# Reading the interface between a minibinder and a CheW-like domain

The starting design is a 91-residue helical minibinder, modelled lying across the strands and loops of a CheW-like domain-containing protein from Lentisphaerota.

Target sequence: MLLLTFRAGSQDYAINTRNVLEVIPIVEVRKLPGTPDYVRGVLNYRGRLVPVVDITWMIAGRASMEHLSSRIILVRYPEKDDSGNVLGLLVEHATSTVDRKTETFAASGVDTPGMPWMGKISVDGESSIQIVKIEDLLADELKTLLFAAPAGKSL

Starting binder sequence: MSQELIDFLLKKDKGVDIYGGPKIQEEIKKDIKKYRKSGKIKELKKEYKKKYVKELIKKYHEFSSVKLSDKYLSEFYKDIISLYFLMKLQQ

A model of the two together, with the target as the first chain:
Amino acid sequence: MLLLTFRAGSQDYAINTRNVLEVIPIVEVRKLPGTPDYVRGVLNYRGRLVPVVDITWMIAGRASMEHLSSRIILVRYPEKDDSGNVLGLLVEHATSTVDRKTETFAASGVDTPGMPWMGKISVDGESSIQIVKIEDLLADELKTLLFAAPAGKSL
Amino acid sequence: MSQELIDFLLKKDKGVDIYGGPKIQEEIKKDIKKYRKSGKIKELKKEYKKKYVKELIKKYHEFSSVKLSDKYLSEFYKDIISLYFLMKLQQ
Repeated sequence: MLLLTFRAGSQDYAINTRNVLEVIPIVEVRKLPGTPDYVRGVLNYRGRLVPVVDITWMIAGRASMEHLSSRIILVRYPEKDDSGNVLGLLVEHATSTVDRKTETFAASGVDTPGMPWMGKISVDGESSIQIVKIEDLLADELKTLLFAAPAGKSL
Repeated sequence: MSQELIDFLLKKDKGVDIYGGPKIQEEIKKDIKKYRKSGKIKELKKEYKKKYVKELIKKYHEFSSVKLSDKYLSEFYKDIISLYFLMKLQQ
């Protein structure tokens, strides 16, 4: 499993690259009034509004710095209706990829309250990587607010 | 969001045309298919970095008001091209 890793606090996190559309540098995003603080805003991605969420804020309760290691990972948001929605993940210290074998993954066995997006943990010696479940990043009401409908859903 | 709000925001935000990713990834996919057995993927990766990094830096500066250095952007886009190769090699 090819993982795109990043760091928040003292812990390494990752997403599965199967959902990655592309990675872009820091750009301006337009804040949407009335959204939670971890919603950094929206950007225009190839003629579509794409919400950007601040993963550092969601993990550590502070805004991502606008510095050289910060990146926006554009992912296909997995949804049961396969709507094709795109989400931007603002992360810090997104410096590497790793290939982790299935046998290194353990079920957490514990759902962290308030963080349903915490997935399996991959352990390799003293190194551990917490998988982020992209499908669980947004509450249902926030999905409705943030995702622009493609042309086939305007009705 | 209503379609009217979406249209207003898209009109107000001209967007940042720094998105070479899908085109570059499709080219990488085709070239990997062609050259995979030749053992020349490392050389092909260097050619992509030479071909696209300066173009992507130029696009970033044309469209973004965020001031990132050419040195950072060069390192960033070299890393991203390497990522795209890894992603397409796994397919």

The binder's fourth helix runs along the target stretch from Val20 to Pro25, while helix 3 and the loop after it reach target Val27 and Glu28. Binder helices 1 and 2, with their connecting loop, cover the target from Asn44 to Leu49.

All structures and effects described here are computed predictions that no experiment has verified. Each variant is compared with the reference, meaning the best design so far.

## The first loop and helix 3

Binder Asp13 forms a salt bridge with target Arg30 and a backbone hydrogen bond to target Asn44. Does p.Asp13Trp strengthen binding?

Result: No, predicted binding stays about the same, and Asp13 is kept. Tryptophan preserves the backbone bond and rests against target Arg30, Val42, Leu43, Asn44 and Leu49. That packing may just offset the loss of the salt bridge and of a bond between binder Gly21 and target Glu22.

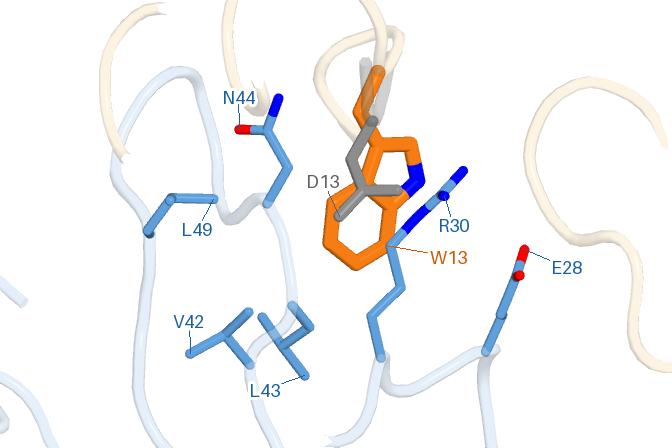
The p.Asp13Trp site, with the old side chain gray, the new one orange, and target residues including Arg30, Asn44 and Leu49 blue. Throughout, dashed lines are the polar contacts of just the one model drawn; the text counts only contacts that most of the models share.

In helix 3, binder Tyr60 lies against target Pro25 and Val27 and hydrogen-bonds to the backbone of target Ile26. Is p.Tyr60Arg a gain, a loss or a wash?

Result: A large predicted loss. Arginine finds no lasting partner, and the binder shifts on the target. A flexible, charged chain probably cannot replace a ring that both covers nonpolar surface and positions a hydrogen bond.

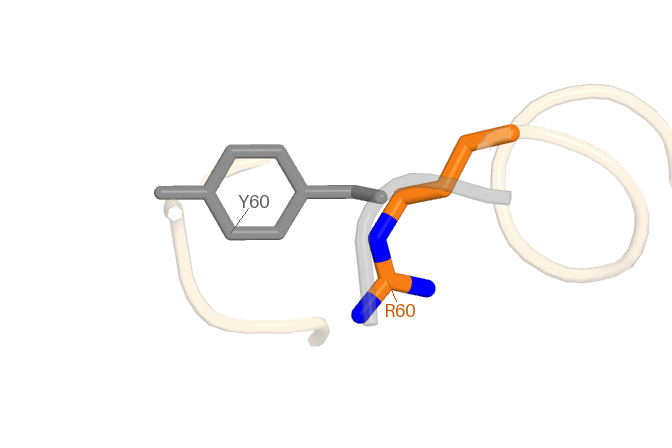
The p.Tyr60Arg site, with the old binder superimposed on the new pose and no target residue near enough to draw.

## Helices 4 and 2 along the target strand

Binder Phe76, in helix 4, nestles against target Val23, Ile24, Pro25 and Arg71. Is p.Phe76Arg an upgrade or a downgrade?

Result: A steep downgrade in the prediction, and the binder can no longer be placed with confidence. The likely trouble is a positive charge pushed into a largely hydrophobic patch, beside the already positive target Arg71.

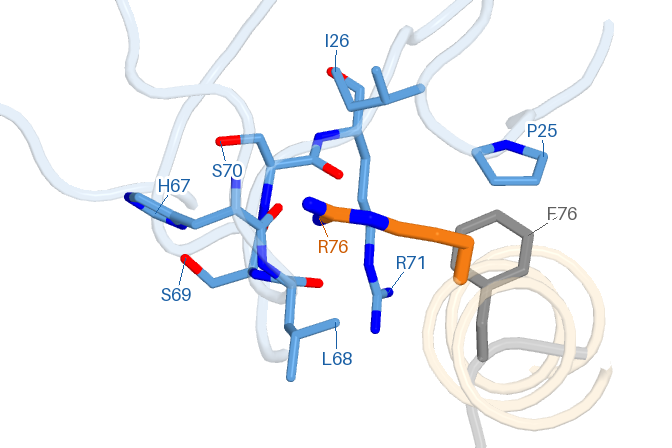
The p.Phe76Arg variant superimposed on the earlier pose, with target Pro25, Ile26 and His67 through Arg71.

Next door, binder Tyr77 leans on target Pro25. How does p.Tyr77His fare against the reference?

Result: It is predicted to fare about equally, so tyrosine stays. Histidine only grazes target Pro25, while contacts around the binder's first loop rearrange. A smaller ring seems adequate here.

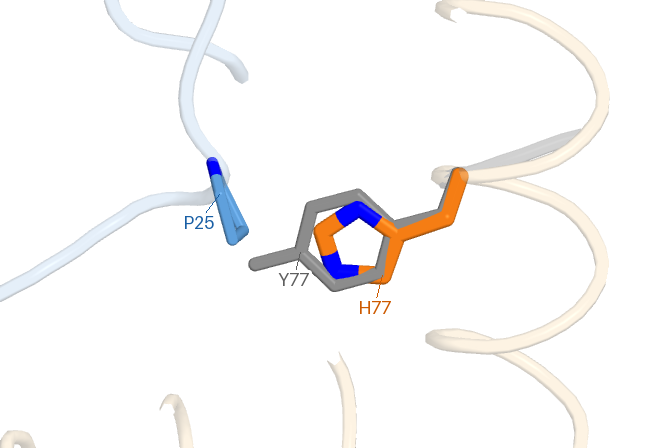
The p.Tyr77His site beside target Pro25.

In helix 2, binder Gln25 hydrogen-bonds to the backbone of target Leu21. Does p.Gln25Trp tighten binding?

Result: No, modelled binding gets much weaker. Tryptophan makes no consistent contact, and binder Tyr19 loses several of its own, although binder Val16 gains backbone bonds. Glutamine's slim amide probably supplies an anchor that the bulky ring cannot reproduce.

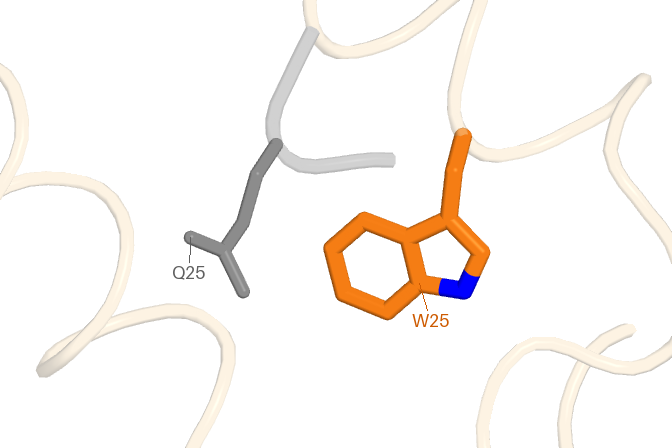
The p.Gln25Trp site, with the old binder overlaid on the new pose and no target residue within drawing range.

Binder Tyr72, early in helix 4, touches target Leu68 and hydrogen-bonds to the target backbone at Leu68 and Ser70. A quick check on p.Tyr72Asp: gain, loss or wash?

Result: A computed wash, leaving the reference unchanged. Aspartate still touches target Leu68 but makes neither hydrogen bond, which suggests that those bonds contribute little overall.

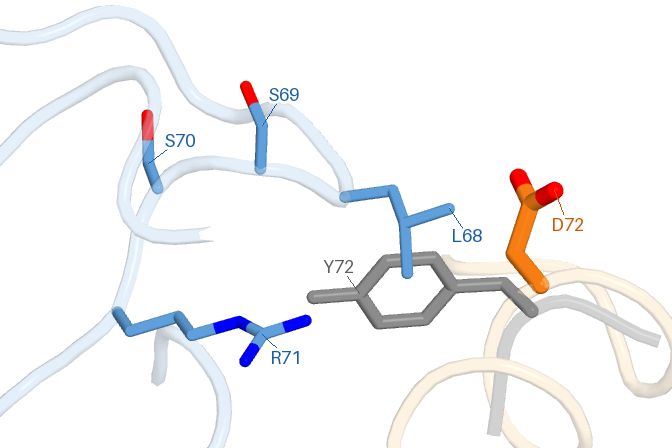
The p.Tyr72Asp site with target Leu68, Ser69, Ser70 and Arg71.

Further along helix 4, binder Leu83 lightly brushes target Leu4, Thr17, Val23 and Thr97. Is p.Leu83Gln an upgrade or a downgrade?

Result: A large predicted downgrade. Glutamine brushes much the same surface, with target Arg71 in place of Thr17, so the contacts alone do not explain the drop. One possibility is that the polar amide is shielded from water without gaining a hydrogen-bond partner.

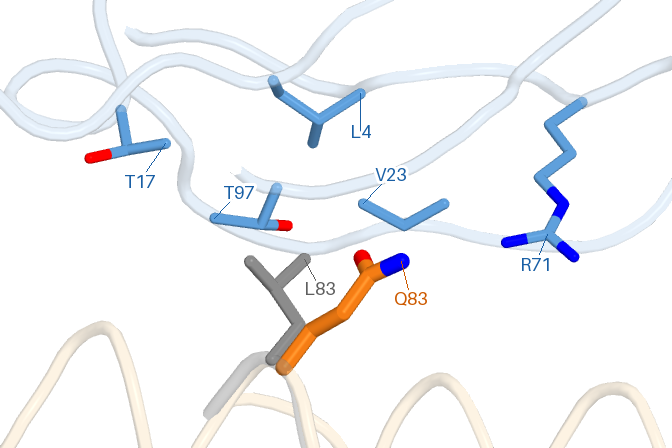
The p.Leu83Gln site among target Leu4, Thr17, Val23, Arg71 and Thr97.

## Beside target Glu28 and Thr97

Binder Ser65, in the loop before helix 4, hydrogen-bonds to target Glu28. How does p.Ser65His compare with the reference?

Result: About equally in the model, and serine is retained. Histidine loses the bond and only skims target Glu28. Such a bond may be worth little if water can satisfy the same groups.

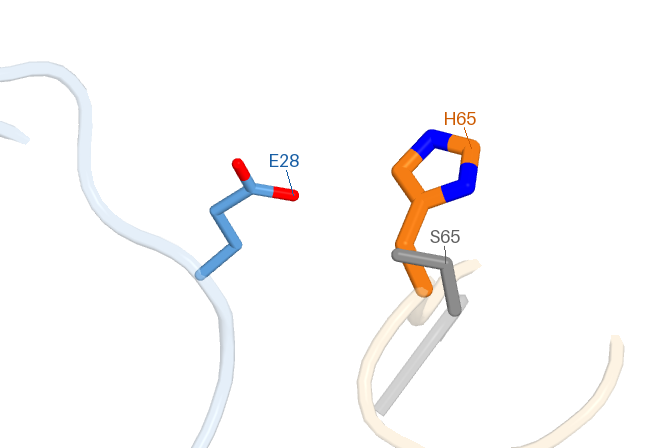
The p.Ser65His site next to target Glu28.

Late in helix 4, binder Leu86 makes only glancing contact with target Leu2 and Thr97. Does p.Leu86Lys strengthen binding?

Result: No, binding is expected to stay about the same, and the mutation is set aside. Lysine hydrogen-bonds to target Thr97, but binder Tyr19 and Gly21 each lose a bond elsewhere. These changes may cancel out.

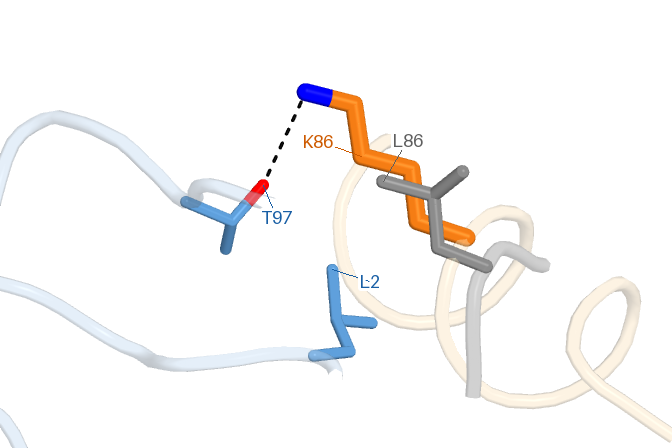
The p.Leu86Lys site with target Leu2 and Thr97.

## Around target Glu22 and Arg46

Binder Tyr19, in the first loop, contacts target Glu22, Ile24, Tyr45 and Arg46 and hydrogen-bonds to the backbone of target Asn44. Is p.Tyr19Ile a gain, a loss or a wash?

Result: A predicted wash, so tyrosine remains. Isoleucine has no stable contact, but binder Val16 now pairs its backbone with those of target Asn44 and Arg46. The loop appears to have another way to hold on.

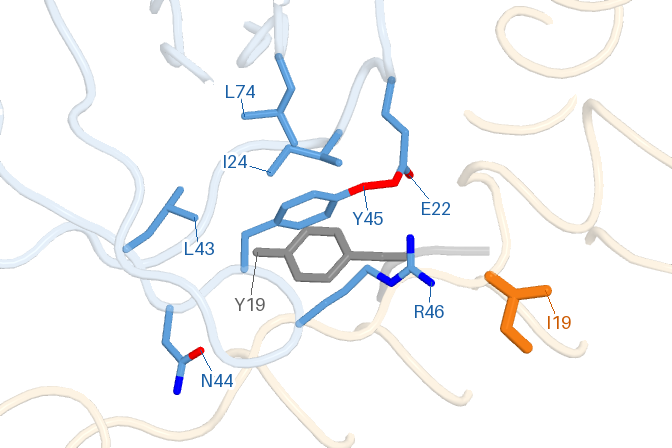
The p.Tyr19Ile site with target residues including Glu22, Ile24, Asn44, Tyr45 and Arg46.

Binder Pro22, near the start of helix 2, sits against target Arg46. Is p.Pro22Leu an upgrade or a downgrade?

Result: A predicted upgrade, and this variant becomes the reference. Leucine reaches both Glu22 and Arg46 on the target, although binder Gly21 loses its backbone bond to that glutamate. Charged side chains have nonpolar stems, and covering them may account for the benefit.

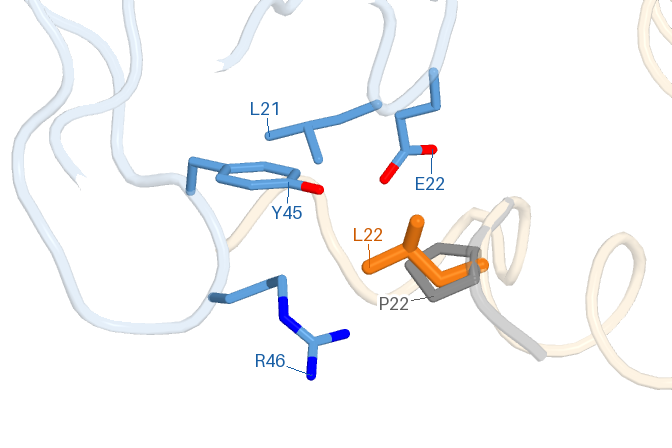
The p.Pro22Leu site with target Leu21, Glu22, Tyr45 and Arg46.

## Helix 4 over target Val23 and Pro25

In the reference, which now carries Leu22, binder Leu73 rests on target Pro25. How does p.Leu73Tyr fare?

Result: It is predicted to fare worse. Tyrosine keeps no regular contact, and binder Tyr60 loses its bond to target Ile26. The larger ring may not fit leucine's space, and new contacts between binder Met1 and target residues 144 to 146 evidently do not compensate.

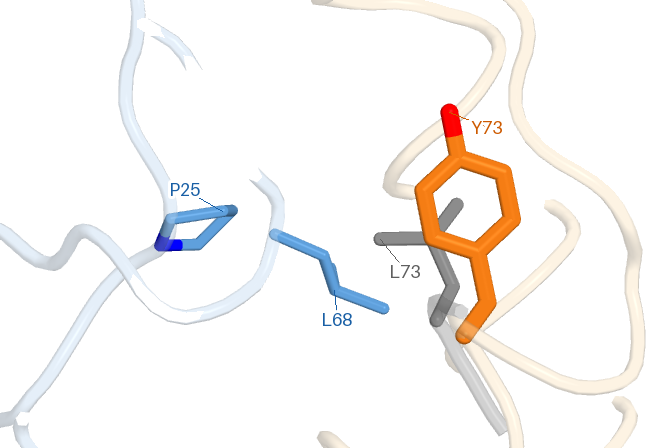
The p.Leu73Tyr site with target Pro25 and Leu68.

Binder Tyr77 also still lies against target Pro25. Does p.Tyr77Glu strengthen binding?

Result: No, predicted binding gets far weaker, with no reliable placement of the binder. Since histidine is tolerated here in the starting design, tyrosine itself seems dispensable. The problem is more likely the negative charge, the absence of a ring beside the proline, or both.

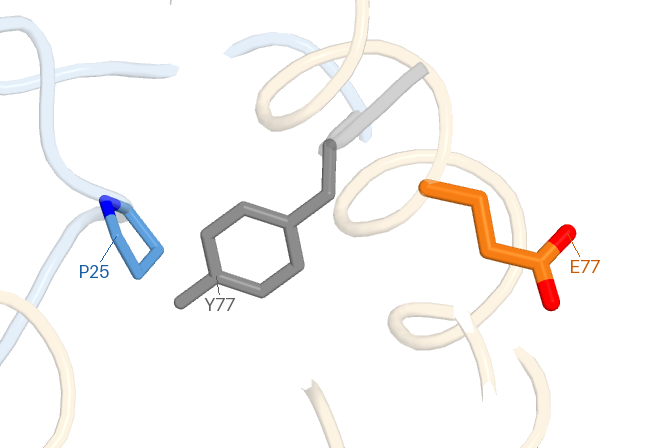
The p.Tyr77Glu site beside target Pro25.

One helical turn onward, binder Ile80 meets target Val23. Is p.Ile80Tyr a gain, a loss or a wash?

Result: A loss in the model. Tyrosine contacts target Glu22 instead, the binder moves, and binder Gln25 loses its bond to target Leu21. The ring is probably too long for a spot that suits a compact hydrophobic side chain.

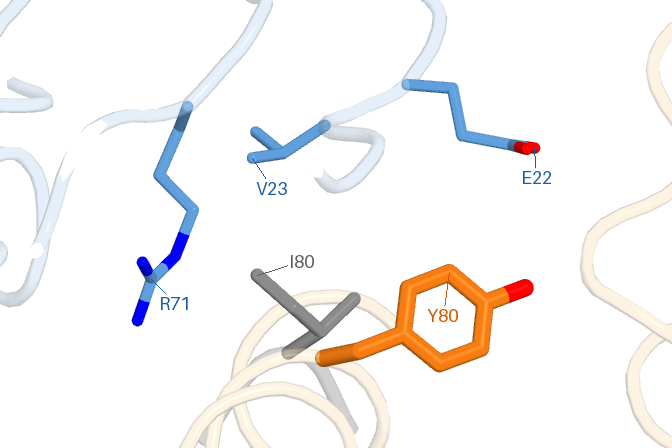
The p.Ile80Tyr site with target Glu22, Val23 and Arg71.

## The flanks of the interface

Binder Leu86 remains in faint contact with target Leu2 and Thr97. Is p.Leu86Ala an upgrade or a downgrade?

Result: A computed upgrade, carried forward alongside Leu22 as the new reference. Alanine touches the same residues just as lightly. Elsewhere, binder Tyr72 gains contact with target Ser69 and a hydrogen bond to target Arg71, which loses its salt bridge to binder Asp79. Local contacts do not explain the gain, but a small, helix-favoring residue may let helix 4 settle in a way that leucine and lysine do not.

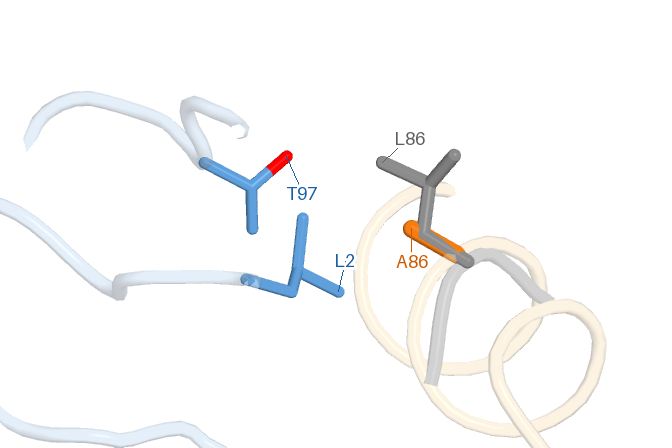
The p.Leu86Ala site with target Leu2 and Thr97.

In the first loop, binder Gly15 shares a backbone-to-backbone hydrogen bond with target Arg46. How does p.Gly15Leu fare against the reference?

Result: It fares worse in the prediction. Leucine touches target Asn44, but the backbone bond disappears, and binder Leu10 leaves target Gly47, Arg48 and Leu49 as helix 1 finds other contacts. Glycine probably permits a loop shape that leucine resists.

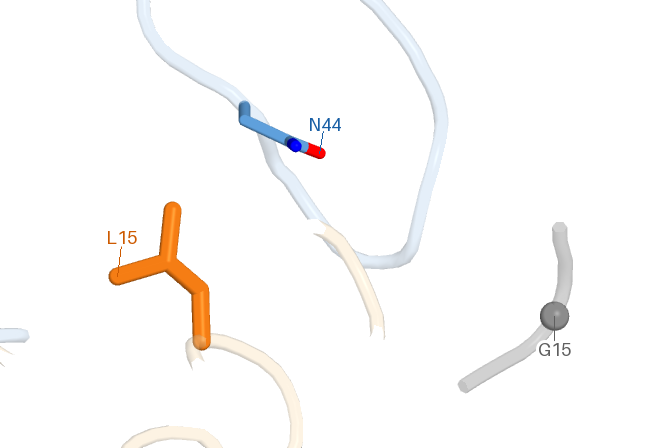
The p.Gly15Leu site near target Asn44, with the old binder superimposed on the new pose.

## What this target wants from a binder

The best design combines p.Pro22Leu and p.Leu86Ala. It is predicted to be far better than the start, and its interface is modelled with confidence.

Final binder sequence: MSQELIDFLLKKDKGVDIYGGLKIQEEIKKDIKKYRKSGKIKELKKEYKKKYVKELIKKYHEFSSVKLSDKYLSEFYKDIISLYFAMKLQQ

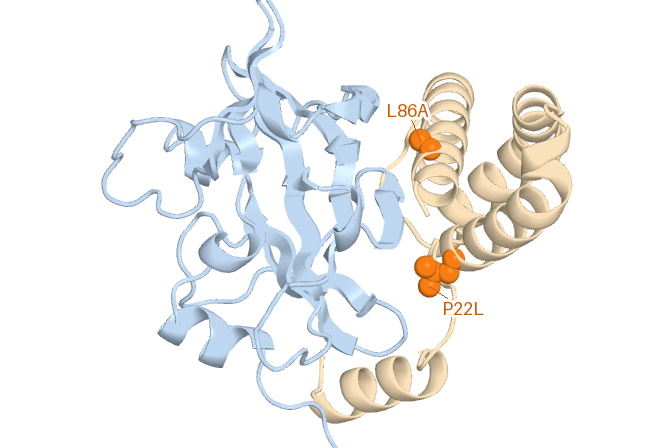
The whole final complex, with the target pale blue, the binder pale orange, and the side chains changed by p.Pro22Leu and p.Leu86Ala as orange spheres.

The predictions favor a closely fitted hydrophobic face over and around target Val23 to Pro25. On the binder, that means aromatic Tyr60 and Phe76, a ring at position 77, and aliphatic Leu73, Ile80 and Leu83. They also favor keeping the hydrogen bonds to the target backbone from binder Gly15, Gln25 and Tyr60.

Around this core, the model prefers leucine to proline at binder position 22, against target Glu22 and Arg46, and a small alanine at binder position 86. Binder positions 13, 19, 65 and 72 each tolerate the one replacement tried, so a long list of contacts does not by itself make a residue essential.

The changes to avoid, according to the predictions, are charge at binder positions 60, 76 and 77, a polar side chain at 83, bulky rings at 25, 73 and 80, and a large residue in place of the glycine at 15.